Substitutions in a minibinder designed against endo-1,4-beta-xylanase 2

Target, endo-1,4-beta-xylanase 2 from Hypocrea jecorina: QTIQPGTGYNNGYFYSYWNDGHGGVTYTNGPGGQFSVNWSNSGNFVGGKGWQPGTKNKVINFSGSYNPNGNSYLSVYGWSRNPLIEYYIVENFGTYNPSTGATKLGEVTSDGSVYDIYRTQRVNQPSIIGTATFYQYWSVRRNHRSSGSVNTANHFNAWAQQGLTLGTMDYQIVAVEGYFSSGSASITVS

Starting minibinder, 65 residues: MRPLRREDYPLATRALQLLIENYPEAPPRPPRPAAIENGVVYEGNGRRFAFERDRDELVVEELAR

Predicted complex (target, then binder):
């Protein structure tokens, strides 16, 4: 079921599909925890399935195909409130490492790879509470994959050891993000 | 410069790919692109990254303040 940007539930899974209004993206909710995205010369979008609210100790499974052409991420993606945080556990990316230019804070080994830990800041940018200034927390996996399990507690605990505290959890999804790029993905979350 | 229209997006995506390939130390999320007469431009951190459709290259200029 192809949809317009929005949030809701599909087959018992929370979904979120957002874009910046530039078009070139088709997001489709499929059976169970499956979603697909096809994008061609897109602007910025983020879409995926998961849970609302997320938790701090879920083991998230994902599987499928991920074929980016350009700037794109495949991540466990979500938000917390108080503090307002946008966070990523990046499992794969296209041509652009999202931590480029950021200062590495540390590492965590989880689910068969080392991830590099970073913090970045968005100033007066869109968020789950409207335009705001907030930190982003990142774990970026060194050994890229399109299927596997993510033990979120390992990341959240490692972030906390670096002083990167999450507040009250908002939604938590496995998401595909694109930024002025093309590609295709079909991902099943559980 | 003007806002992008849908017909500008193939050039904008190609320009971003060249920006990433040639200037990987640019900000993690490059500024939103804009259209110019013969191409697209990204600006950030005191630099202008222009891709003109008939030059087949990315041109970098340090901006005056």
């Amino acid at each position: 079921q192809t949809i317009q940007p929005g949030t809701g539930y599909n087959n018992g899974y929370f979904y979120s599909y957002w874009n910046d209004g530039h078009g070139g993206v088709t997001y489709t909710n499929g059976p169970g925890g499956q979603f697909s995205v096809n994008w061609s010369n897109s602007g910025n979008f983020v879409g995926g399935k998961g849970w609302q609210p997320g938790t701090k100790n879920k083991v998230i499974n994902f599987s499928g195909s991920y074929n980016p052409n350009g700037n794109s991420y495949l991540s466990v993606y979500g938000w917390s409130r108080n503090p307002l945080i946008e966070y990523y556990i990046v499992e794969n990316f296209g041509t652009y490492n999202p931590s480029t230019g950021a200062t590495k804070l540390g590492e965590v080994t989880s689910d068969g790879s080392v991830y590099d830990i970073y913090r970045t800041q968005r100033v007066n940018q869109p968020s789950i509470i409207g335009t705001a200034t907030f930190y982003q927390y990142w774990s970026v996996r060194r050994n890229h994959r399109s299927s596997g399990s993510v033990n979120t507690a390992n990341h959240f605990n490692a972030w906390a050891q670096q002083g990167l505290t999450l507040g009250t959890m908002d939604y938590q999804i496995v998401a595909v993000e694109g930024y002025f790029s093309s590609g295709s993905a079909s991902i099943t979350v559980s | 410069m003007r806002p992008l229209r849908r017909e500008d997006y193939p050039l904008a995506t190609r320009a971003l790919q060249l920006l990433i390939e040639n200037y990987p130390e640019a900000p993690p999320r490059p500024p939103r692109p804009a259209a110019i007469e013969n191409g697209v431009v990204y600006e950030g951190n005191g630099r202008r990254f222009a891709f003109e459709r008939d030059r087949d290259e990315l041109v970098v200029e340090e901006l005056a303040r």

The site spans strands and loops of the target. The binder's first helix lies across target H22, N41, F180, Y179 and Y96, and the following loop extends binder R29 to a salt bridge with target E177. All structures are modeled, so every binding effect is a prediction, not a measurement.

As long as T13L is included, the binder is predicted to underperform the starting design, which remains the incumbent (the best design so far). Binder T13, in the helix, hydrogen-bonds to target N41 and rests against target F180 and S181. Leucine is larger and lacks the hydroxyl, which may explain the loss, but its pose is too uncertain to assign contacts.

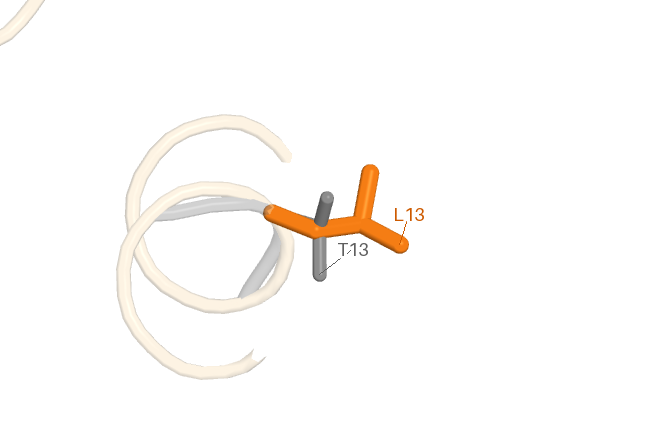
T13L with the old binder overlaid on the new pose; close-ups show old side chains in gray, new ones in orange and any target residues in blue. The close-ups each come from a single predicted structure, whose polar contacts are dashed; the text counts only contacts that most of the models share.

In terms of predicted binding, Y9F with R29S is a step backward. Phenylalanine removes the hydroxyl of binder Y9, which hydrogen-bonds to target H22, and serine removes the charge that pairs with target E177. No reliable pose emerges, and either loss could be responsible.

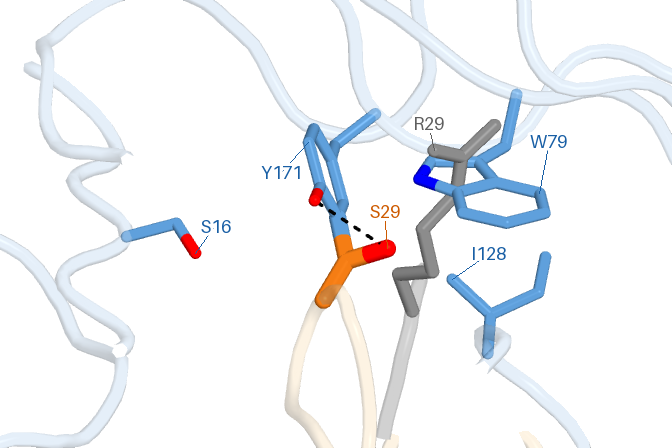
R29S with target S16, W79, I128 and Y171, the old binder overlaid on the new pose.

Once Y9H and A26T are introduced, modeled binding becomes weaker. Histidine may fit poorly where binder Y9 nestles among target H22, N41, S42 and F180, whereas binder A26 only grazes target Y96 and T100. The new pose is again uncertain, and the effects cannot be separated.

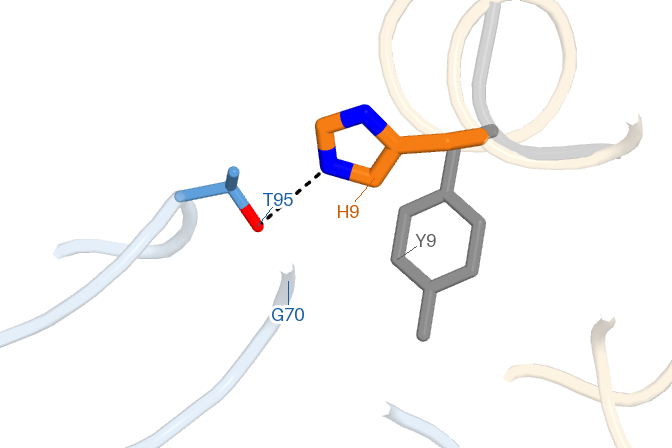
Y9H with target G70 and T95, the old binder overlaid on the new pose.

With P30E included, the binder is expected to outbind the incumbent, and replaces it. This loop position trades a backbone hydrogen bond to target Y179 for packing and a salt bridge with target R122. Complementary charge plausibly helps, as may new packing of binder I20 and P27 against target T95 and Y96, respectively.

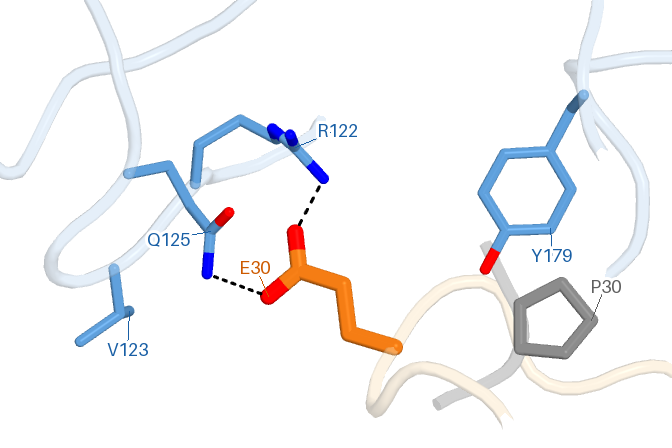
P30E with target R122, V123, Q125 and Y179.

For computed binding, E30G is a step back from the incumbent. Glycine recovers the backbone bond to target Y179 but has no side chain to offer target R122. Proline and glycine both make that bond and both trail glutamate, suggesting that the acidic side chain is worth more.

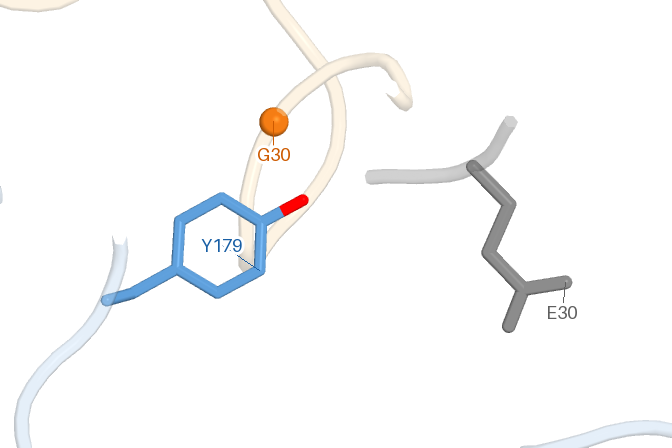
E30G with target Y179, the old binder overlaid on the new pose.

Once L16V and Y42W are introduced, predicted binding tightens, and both are kept. The smaller valine preserves the helix's packing against target Y179 and F180, while position 42, on the binder's second strand, shifts its marginal contact from target F180 to Y179. Binder Q17 gains a hydrogen bond to target T95, although the salt bridge from binder E30 lapses. The helix may settle better, but neither substitution can be credited alone.

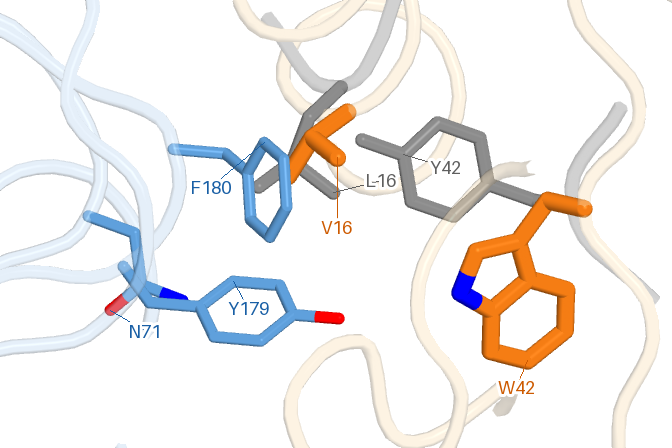
L16V and Y42W with target N71, Y179 and F180.

As long as it carries I20W, the binder is predicted to underperform the incumbent by a wide margin. Tryptophan keeps isoleucine's contacts with target N71 and Y96 and reaches target Y179. However, binder Q17 leaves target T95, and binder R6 loses its bond to the backbone of target H22. The bulky ring probably disturbs the seating of the helix.

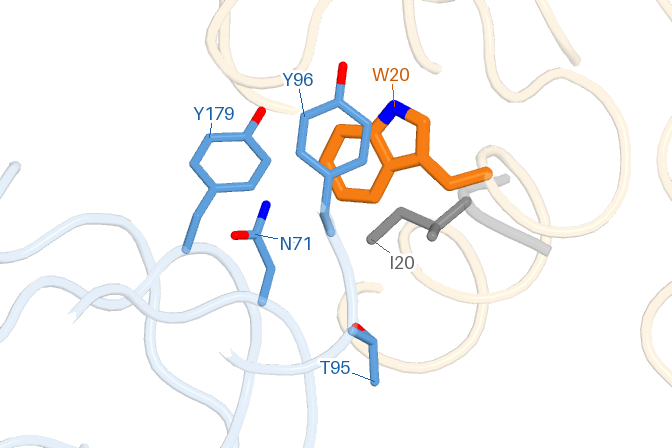
I20W with target N71, T95, Y96 and Y179.

In terms of modeled binding, Y23F with A50V is a setback. Neither position, in the binder's loop and third strand respectively, touches the target consistently before or after. Binder V16 loses its packing against target Y179, so the effect may be indirect.

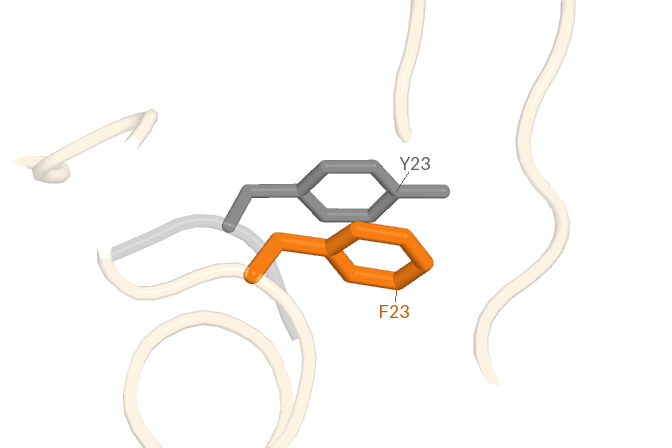
The binder around Y23F.

Once A50V is introduced alone, the design becomes a weaker predicted binder. The position still has no lasting target contact, yet binder V16 separates from target Y179 and binder Q17 from target T95. The branched side chain may alter the binder's own packing, and could account for the preceding result without Y23F.

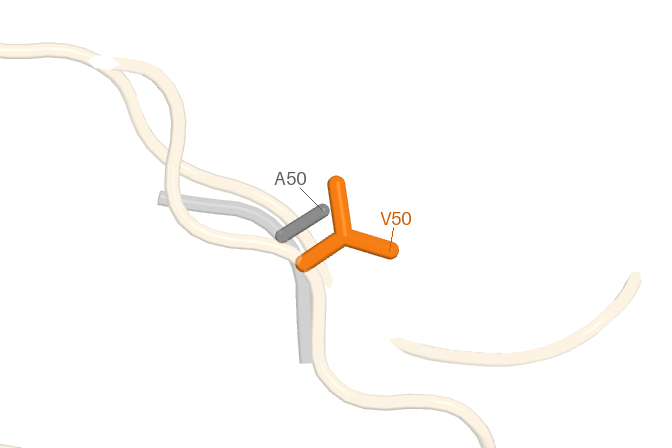
The binder around A50V.

With N22E and F51L included, the binder is expected to fall short of the incumbent. These helix and third-strand positions have no steady target partner in either form. Binder E30 regains its salt bridge, while binder V16 and I20 lose packing against target Y179 and N71, respectively. The contacts do not reveal which substitution is responsible.

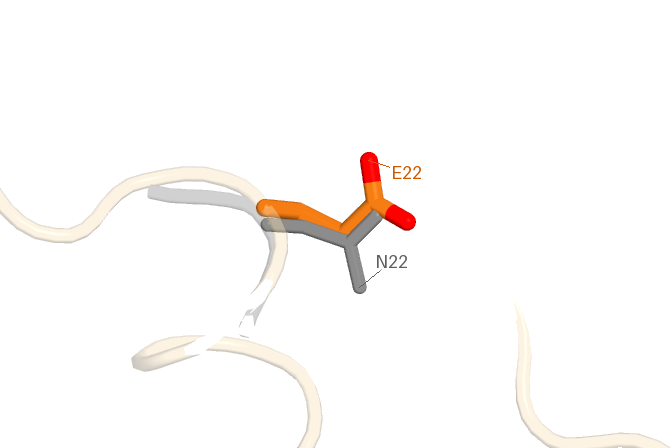
The binder around N22E.

In terms of predicted binding, P31M with F51L is an improvement, and this design becomes the incumbent. Binder P31, on the first strand, makes a backbone hydrogen bond to target Y179, which methionine merely brushes; binder L51 stays off the interface. Elsewhere, the backbone of binder P24 bonds to target Y96, binder E30 pairs with target R122, and binder W42 meets target F180. The benefit appears indirect, and neither substitution is tested alone.

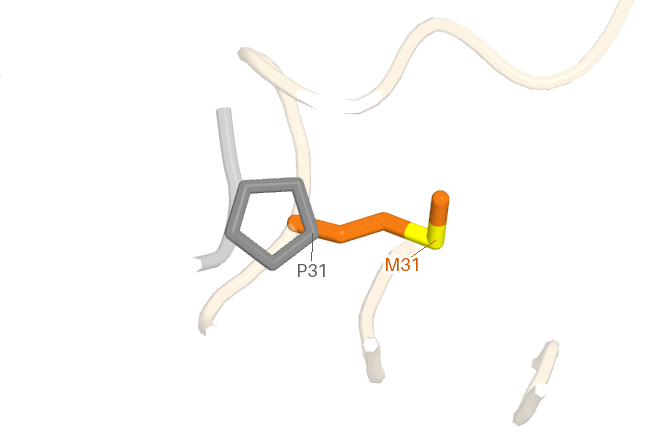
The binder around P31M.

Once T13S and P28R are introduced, computed binding becomes much weaker. Serine keeps the hydrogen bond to target N41 but lacks threonine's methyl group and its packing against target F180 and S181. Arginine bonds to the backbone of target T100, giving up proline's packing and backbone bond with target Y179. Binder L4 and V16 also lose contact with target F180 and Y179, respectively, so poorer coverage of these rings is a likely cause.

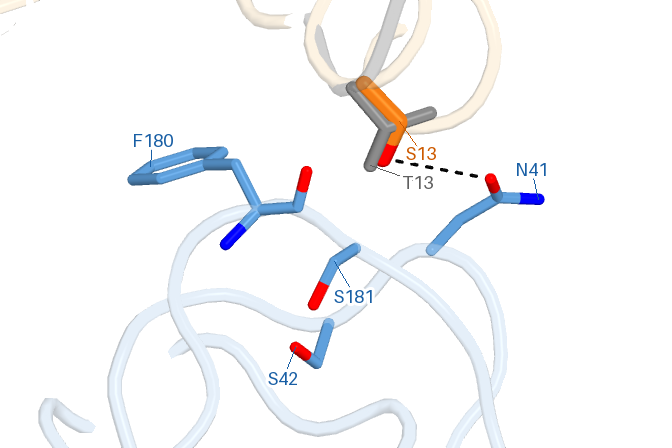
T13S with target N41, S42, F180 and S181.

As long as R6D and L63E are both included, the binder is predicted to track the incumbent closely, and neither is kept. Binder R6 hydrogen-bonds to the backbone of target H22, S40 and N41, whereas aspartate bonds to and packs against target H22 alone. Binder position 63 stays off the interface. Binder Y9, P10 and T13 lose interactions with target N41, so the contacts do not explain the even outcome.

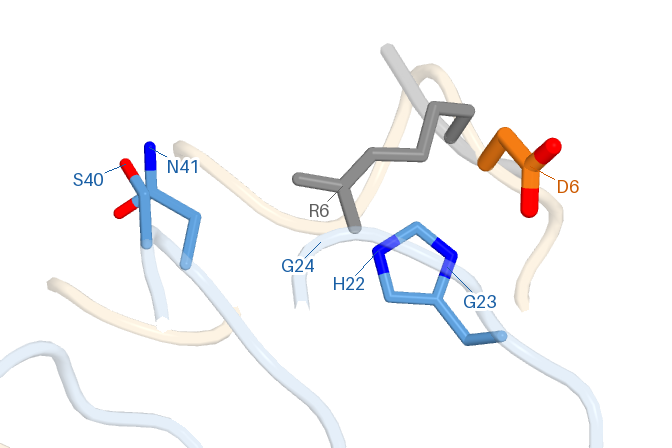
R6D with target H22, G23, G24, S40 and N41.

For modeled binding, I20F with P28Y is a step backward. Phenylalanine lies against target N71 and Y96 instead of T95 and Y96, and binder Q17 loses its hold on target T95. Tyrosine retains the backbone bond to target Y179 but not proline's packing. Either aromatic side chain may be a poor fit.

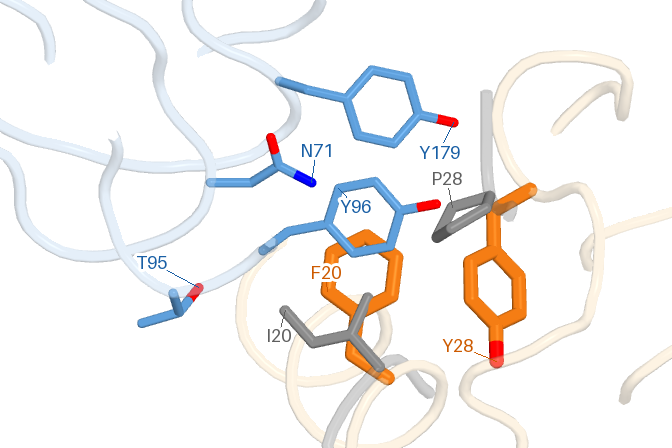
I20F and P28Y with target N71, T95, Y96 and Y179.

Once R6Y and I20L are introduced, the design becomes a far weaker predicted binder. Tyrosine rests against target H22 without arginine's bonds to the target backbone. Leucine shifts from target T95 to N71, and binder Q17 again disengages. Since leucine matches isoleucine in size, shape may matter at position 20, although R6Y confounds the comparison.

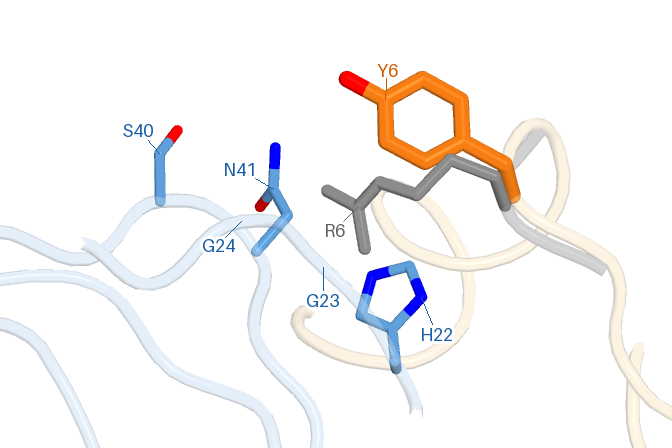
R6Y with target H22, G23, G24, S40 and N41.

The best design carries L16V, P30E, P31M, Y42W and F51L. Its interface is modeled with confidence, and it is predicted to bind far better than the start.

Final sequence: MRPLRREDYPLATRAVQLLIENYPEAPPREMRPAAIENGVVWEGNGRRFALERDRDELVVEELAR

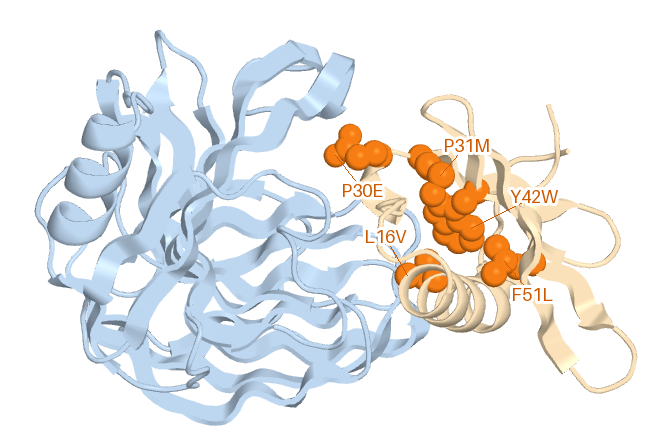
The final complex, with the target pale blue, the binder pale orange and side chains that differ from the start as orange spheres.

The predictions favor a binder that covers target Y179 and F180 with nonpolar surface, supplied here by binder L4, Y9, A12, V16, P28 and W42. Along the helix, they favor threonine at 13, which combines packing with a hydrogen bond to target N41, and isoleucine at 20, with binder Q17 bonding to target T95. Arginine at binder position 6 donates hydrogen bonds to the target backbone, although aspartate is tolerated alongside L63E. In the loop, the favored charges are complementary, with binder R29 facing target E177 and binder E30 facing target R122.

The predictions disfavor leucine at binder position 13, tryptophan at 20, glycine or proline at 30, and valine at 50, even though that position lies outside the interface. Other replacements of binder I20 and T13, replacements of binder Y9, P28 and R29, and tyrosine at 6 also look unfavorable, but that evidence comes only from paired substitutions.